# Predicted determinants of minibinder recognition on acetyltransferase At1g77540

Target, acetyltransferase At1g77540 from Magnoliopsida: MTNTAATTEAKMATEPPKIVWNEGKRRFETEDHEAFIEYKMRNNGKVMDLVHTYVPSFKRGLGLASHLCVAAFEHASSHSISIIPSCSYVSDTFLPRNPSWKPLIHSEVFKSSI

Starting binder, a 71-residue minibinder: GLPRYVYAYMRWLYYERLREHGLLDRVLDDDDAAADDDNEEIDPNLTVEQLAEALRAMRARRRERRAAAAQ

This is the structural model for those sequences.
């Protein structure tokens, strides 16, 4: 098994739909850039605030919003980053349907206590 | 007003309470319309049944606004 700097490209070549990390635009997006989840980094890079999820209407019904969220949460998990679910899709649909991701959610109470 | 993420965090906690009480199915829809919506305050003193109705109503208003914007 090989893991290289080309991991994103290899996933794009073998897995439709492909989600790529666009660090310069601060989003995870489909290969054609038409659907994405946008974030802002907070707390010195320790917190990823998911602020905007967009899937155009002609791409709905394909589970793309869910795939975008998974990409963002997997990235955060692998980098010890916690999530703020500012985007209404994340807070109101994704997390309620996928409660196993709850441990990554940043707690304002926990932060205030420290 | 409060920062946008505070409202989202509060709503997420409300959905967690609905899940614990078996009321989530009354509120969630299958539409994955992923667009940012405005933040609405929800009364923190609601019973869980009232909370489910408030969230269902909020989601319905959001769907209506998205449909209007797409015309």
């Amino acid at each position: 098994m090989t893991n290289t700097a080309a991991t994103t490209e290899a996933k794009m070549a073998t897995e439709p739909p492909k989600i790529v990390w666009n660090e310069g635009k601060r989003r995870f997006e489909t290969e054609d850039h038409e659907a994405f989840i946008e974030y802002k980094m907070r707390n010195n890079g320790k917190v990823m605030d998911l602020v905007h999820t967009y899937v155009p209407s002609f791409k709905r019904g394909l589970g793309l919003a869910s795939h975008l969220c998974v990409a963002a949460f997997e990235h955060a998990s692998s980098h010890s980053i916690s999530i703020i679910p500012s985007c209404s899709y994340v807070s109101d649909t994704f997390l309620p349907r996928n409660p196993s991701w709850k441990p990554l959610i940043h707690s304002e109470v926990f932060k205030s206590s420290i | 007003g409060l920062p946008r993420y505070v409202y989202a965090y509060m709503r997420w906690l409300y959905y967690e309470r609905l899940r614990e009480h078996g009321l989530l199915d009354r509120v969630l829809d299958d539409d994955d319309a992923a667009a940012d919506d405005d933040n609405e305050e929800i009364d923190p003193n609601l019973t869980v049944e009232q909370l489910a109705e408030a969230l269902r109503a909020m989601r319905a208003r959001r769907r209506e606004r998205r449909a209007a914007a797409a015309q």

## The target site

The site combines a greasy, proline-containing surface with charged residues at its edges. On the target, I84, P85, L95, P96, I105, V109 and F110 offer nonpolar contact, while D92 carries a negative charge and R42, R97 and K102 carry positive ones. Exposed backbone around V51, S86 and D92 adds hydrogen-bonding opportunities.

In the starting model, binder helix 1 supplies much of the contact. Its Y5, A8, Y9, W12 and Y15 pack along the site, and R11 forms a salt bridge with target D92. L24 in helix 2 and L28 in the following loop lie against target P96, and R59 and R62 in helix 3 also reach D92. Everything said here about binding, structures and outcomes alike, comes from computation and not from measurement.

Each mutant is compared with the parent sequence, meaning the best-ranked design up to that point. A replacement joins the parent only if the mutant is predicted to be better.

## The central face of helix 1

W12->Y, binder against the target: a predicted improvement on the parent sequence, so Y12 is carried forward. W12 sits on helix 1 and packs against target L95, K102 and I105. In the new model Y12 keeps only the L95 contact, and binder D30, in the loop after helix 2, loses its salt bridge with target R97. Tyrosine is smaller than tryptophan and still aromatic, but the contacts become fewer and do not explain the gain.

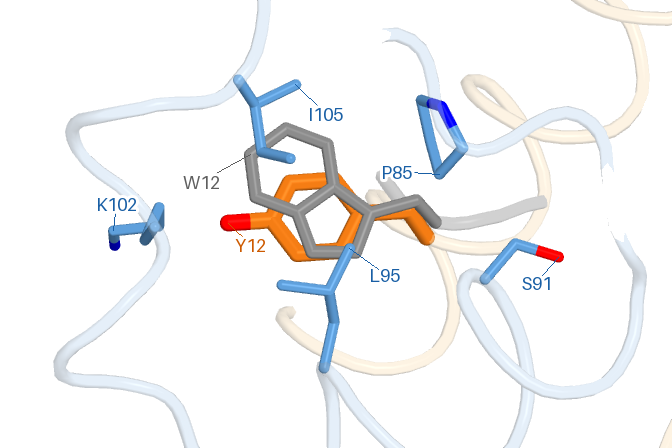
Close-up of W12->Y, with the old side chain in gray, the new one in orange and target residues P85, S91, L95, K102 and I105 in blue. The close-ups each come from a single predicted structure, whose polar contacts are dashed; only those that persist from model to model count as bonds in the text.

With Y9->F in place, the binder is predicted to underperform the parent sequence, and Y9 stays. This helix 1 residue packs against target I105, V109 and F110. F9 holds on to V109 and F110 but no longer touches I105. The replacement removes just one hydroxyl group, so the lost polarity probably matters here, even beside largely nonpolar neighbors.

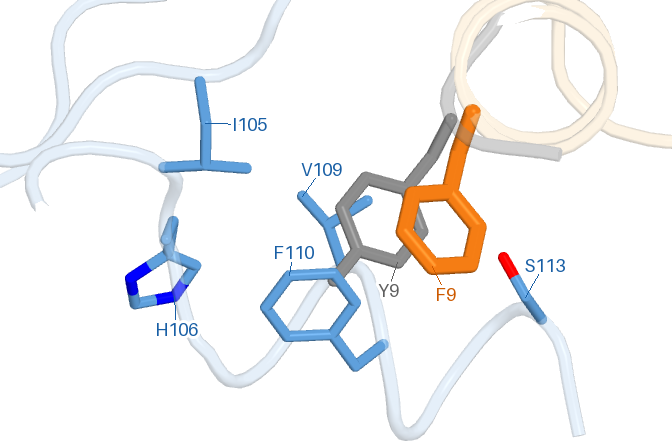
Close-up of Y9->F with target residues I105, H106, V109, F110 and S113.

Now, when it comes to A8->M, predicted binding to the target gets worse, and the parent keeps A8. The small alanine touches only target S86. M8 reaches P85, S86, S88 and S91, and Y12 gains a contact with P96. Elsewhere, however, the binder loses the R4 hydrogen bond to the backbone of V51, the Y15 hydrogen bond to D92 and the packing of Y9 on V109. A plausible reading is that the bulkier side chain gains local contact at the expense of its neighbors.

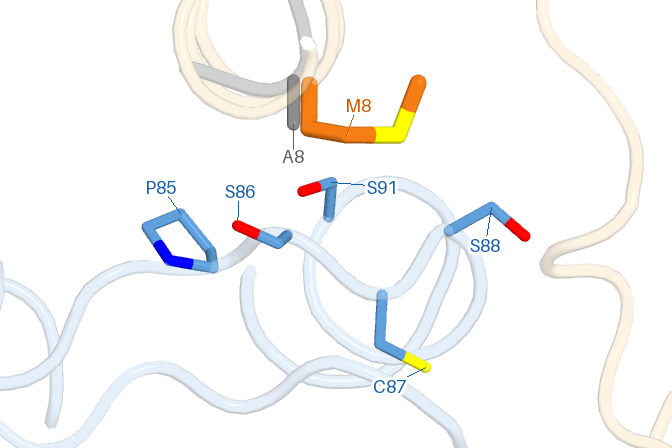
Close-up of A8->M with target residues P85, S86, C87, S88 and S91.

When A8->S and D30->R are introduced together, the modelled complex with the target is tighter than the parent, and both replacements are carried forward. S8 still packs on target S86 and adds a side-chain hydrogen bond to that residue's backbone, while Y5 also gains contact with S86. At position 30, in the loop, both aspartate and arginine make only marginal contact with target R97. The new hydrogen bond suggests a benefit from a small polar side chain at position 8, but this mutant alone cannot divide the credit between the two positions.

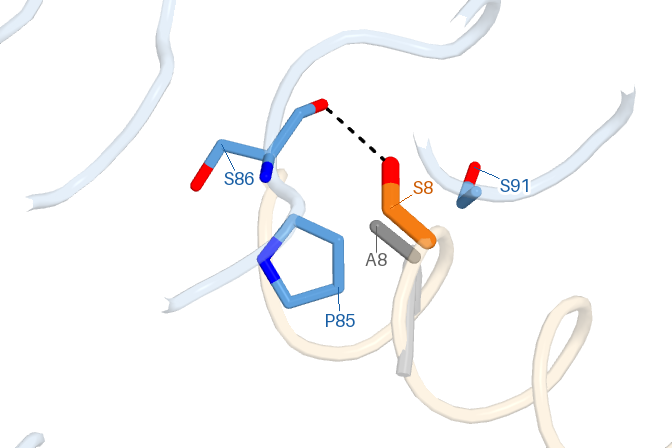
Close-up of the A8->S replacement with target residues P85, S86 and S91.

With S8->R and E16->Q together, the binder is expected to bind far less tightly than the parent sequence, and neither replacement is kept. In the parent, S8 bonds to the backbone of target S86, and E16, further along helix 1, packs on K102 and forms a salt bridge with it. The model places neither new side chain reliably, so there are no dependable new contacts to describe. Arginine is much larger than serine, and glutamine lacks the charge needed for the salt bridge; either change could contribute, and the pair does not separate them.

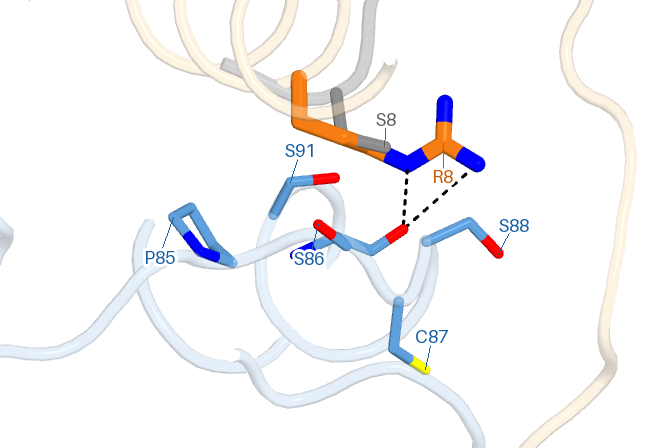
Close-up of the S8->R replacement with target residues P85, S86, C87, S88 and S91.

## The far end of helix 1 and the start of helix 2

R19->E, binder against the target: a predicted regression from the parent sequence, so R19 remains. R19 lies near the end of helix 1, where its side chain hydrogen-bonds to the backbone of target P96 and packs on P96 and P99. E19 gives up these contacts for a salt bridge with K102. The backbone hydrogen bond from binder A35 to target S88 also disappears. The new ion pair apparently does not compensate for what is lost.

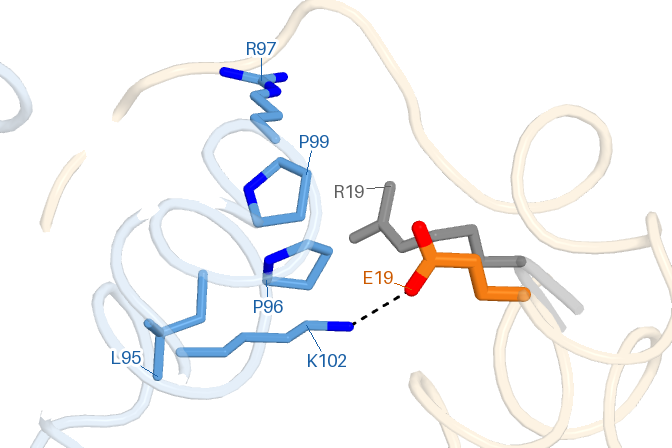
Close-up of R19->E with target residues L95, P96, R97, P99 and K102.

With S8->A in place, the binder is predicted to underperform the parent sequence by a wide margin, and S8 stays. A8 still packs on target S86 but cannot make the side-chain hydrogen bond to its backbone. Y15 also loses its hydrogen bond to D92, R19 its packing on P96, and D29 its backbone hydrogen bond to R97. Because R30 is unchanged here, the comparison isolates position 8 and supports serine there. The missing hydroxyl is the likely starting point for the loss.

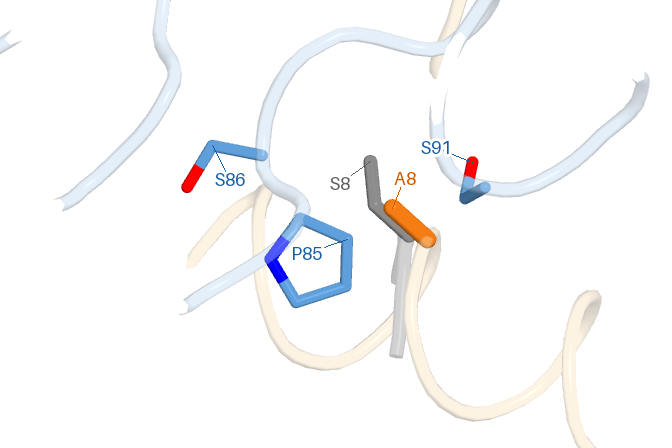
Close-up of S8->A with target residues P85, S86 and S91.

Now, when it comes to L24->Y, predicted binding to the target gets much worse, and L24 is retained. This helix 2 leucine packs on target P96. The position of Y24 is too uncertain in the model to assign contacts. Tyrosine is larger and more polar than leucine, which may suit this nonpolar contact poorly.

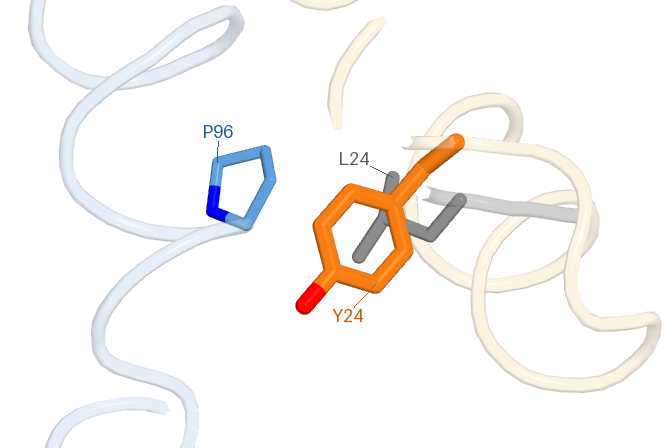
Close-up of L24->Y with target residue P96.

When E16->L is introduced, the modelled complex with the target is weaker than the parent, and E16 stays. The glutamate packs on target K102 and pairs with its positive charge; L16 makes hardly any contact with it. Y12 gains packing on S91 and P96, and L28 on R97, but V6 loses F110 and Y9 loses P85 and I105. An uncharged side chain cannot replace the salt bridge, which probably accounts for part of the decline.

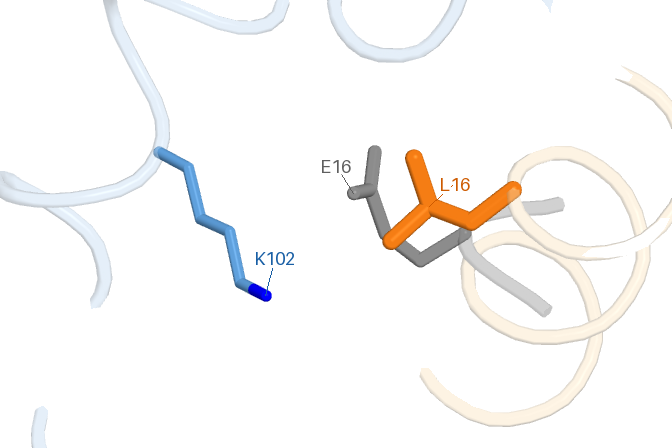
Close-up of E16->L with target residue K102.

With R19->K, the binder is expected to bind less tightly than the parent sequence, and R19 is again retained. K19 preserves the positive charge but has little contact with target P96 or P99, and the hydrogen bond to the P96 backbone is gone. New hydrogen bonds from S8 to the P85 backbone and from R59 to T93 do not rescue the prediction. Together with R19->E, this suggests that the particular contacts of arginine matter here, beyond its charge.

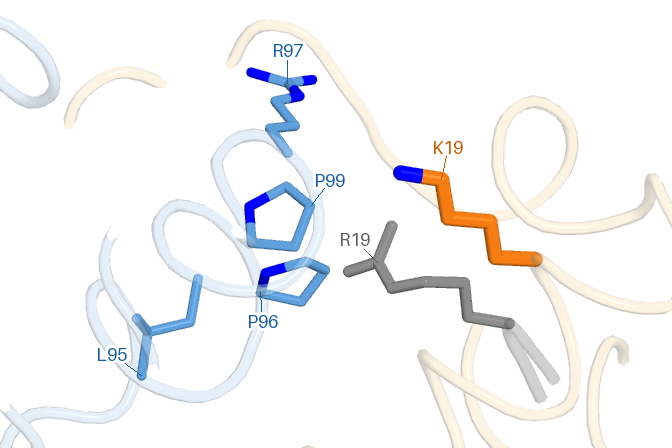
Close-up of R19->K with target residues L95, P96, R97 and P99.

## Position 5, the loop and the helix 2 contact

Y5->R, binder against the target: a large predicted improvement on the parent sequence, and R5 is carried forward. Y5, near the beginning of helix 1, packs on target I84, S86 and V109. R5 retains only I84 and sits close to R42, which has the same charge. R19 also loses its packing on P96. On charge and contact alone this looks unfavorable, so the contacts leave the gain unexplained.

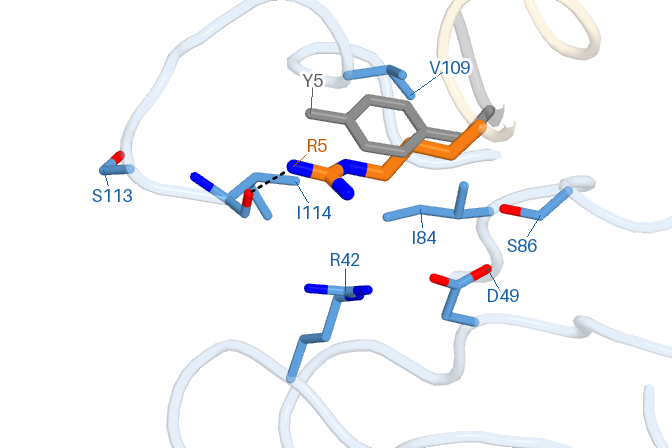
Close-up of Y5->R with target residues R42, D49, I84, S86, V109, S113 and I114.

With L28->Y in place, the binder is predicted to underperform the parent sequence by a wide margin, and L28 stays. The loop leucine packs on target P96. Y28 instead hydrogen-bonds to the backbone of D92 and packs on T93 and R97. Meanwhile Y15 loses its hydrogen bond to D92, R19 its bond to the P96 backbone, and D29 its backbone hydrogen bond to R97. The larger aromatic ring probably disturbs the surrounding arrangement more than its own contacts repay.

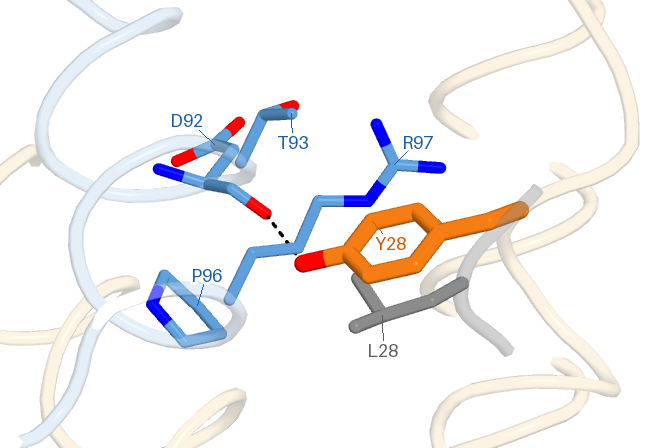
Close-up of L28->Y with target residues D92, T93, P96 and R97.

Now, when it comes to R5->D, predicted binding to the target gets worse, and R5 is kept. D5 exchanges the like-charge proximity to target R42 for a salt bridge with it, but loses packing on I84. Aspartate is much shorter than arginine, so lost reach over the nonpolar surface may outweigh the better charge match.

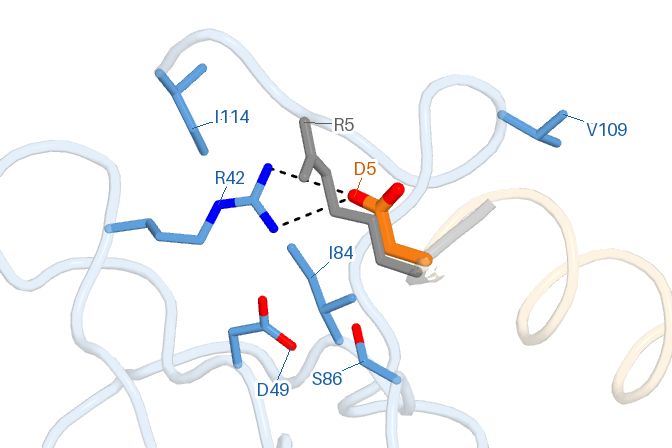
Close-up of R5->D with target residues R42, D49, I84, S86, V109 and I114.

When L24->W is introduced, the modelled complex with the target is much weaker than the parent, and L24 remains. W24 has only marginal contact with target P96, where leucine packs well. Y12 also loses K102, and Y15 its hydrogen bond to D92. Like tyrosine, tryptophan is bulkier than leucine, and size is a likely obstacle at this position.

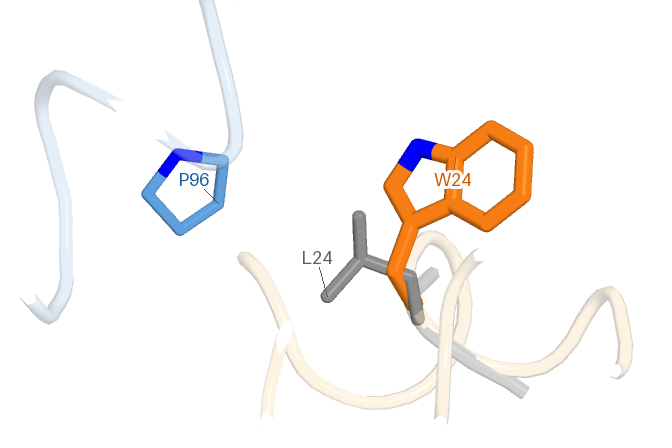
Close-up of L24->W with target residue P96.

With D36->S, the binder is expected to bind far less tightly than the parent sequence, and D36 stays. This loop residue makes only slight contact with target S88, and so does its serine replacement. The one recorded change elsewhere brings binder R66 close to target R60, a pair of like charges. That hardly accounts for so large a drop, which remains unexplained.

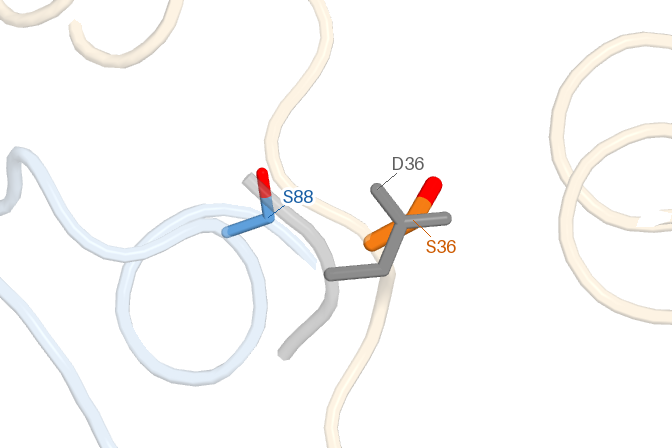
Close-up of D36->S with target residue S88.

S8->L, binder against the target: a large predicted regression from the parent sequence, so S8 is retained. Serine's hydrogen bond to the S86 backbone is unavailable to a leucine side chain, and the model gives L8 no reliable placement. Loss of polarity and added bulk are both plausible causes.

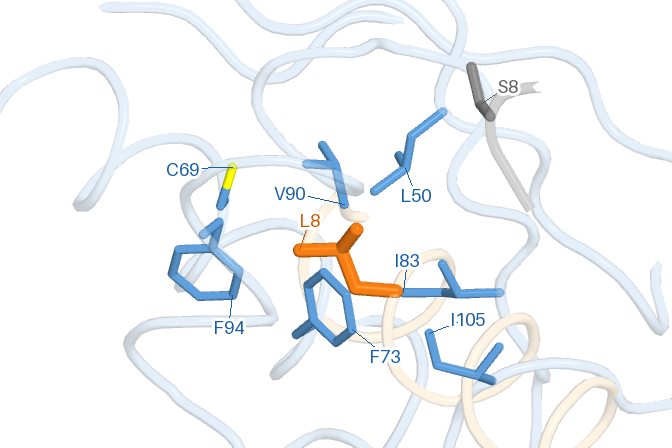
Close-up of S8->L, with the mutant laid onto the parent's pose and target residues L50, C69, F73, I83, V90, F94 and I105 shown.

## The final complex

The best-ranked design carries Y5->R, A8->S, W12->Y and D30->R, and is predicted to be far better than the starting binder.

Final binder: GLPRRVYSYMRYLYYERLREHGLLDRVLDRDDAAADDDNEEIDPNLTVEQLAEALRAMRARRRERRAAAAQ

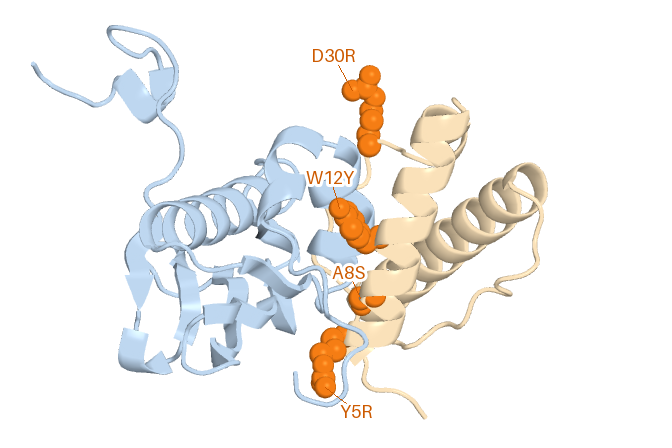
The whole final complex, with the target in pale blue, the binder in pale orange and the side chains that differ from the start as orange spheres.

## What this target wants from a binder

The predictions favor a helix 1 that mixes aromatic, small polar and charged side chains. Position 8 calls for serine, small enough to sit by target S86 and able to hydrogen-bond to its backbone; alanine and leucine fare much worse. Methionine also loses to alanine in the earlier parent, and arginine fails alongside a second replacement. Tyrosine is preferred to phenylalanine at position 9 and to tryptophan at position 12.

Charge matters, but it must come with the right shape. Glutamate at position 16 suits target K102, and leucine is a poor substitute. Arginine at position 19 outperforms both lysine and glutamate beside P96 and P99. Arginine at position 5 is favored over tyrosine and aspartate, despite its proximity to R42, for reasons the contacts do not settle.

Leucine is the better choice at positions 24 and 28, where it meets P96; the larger aromatic side chains tried there are best avoided. Aspartate at position 36 is favored over serine without a clear contact-based reason, and the separate effect of arginine at position 30 is unresolved. The modelled contacts of R11, Y15 and R62 with D92 are worth preserving, though no replacement tests them directly.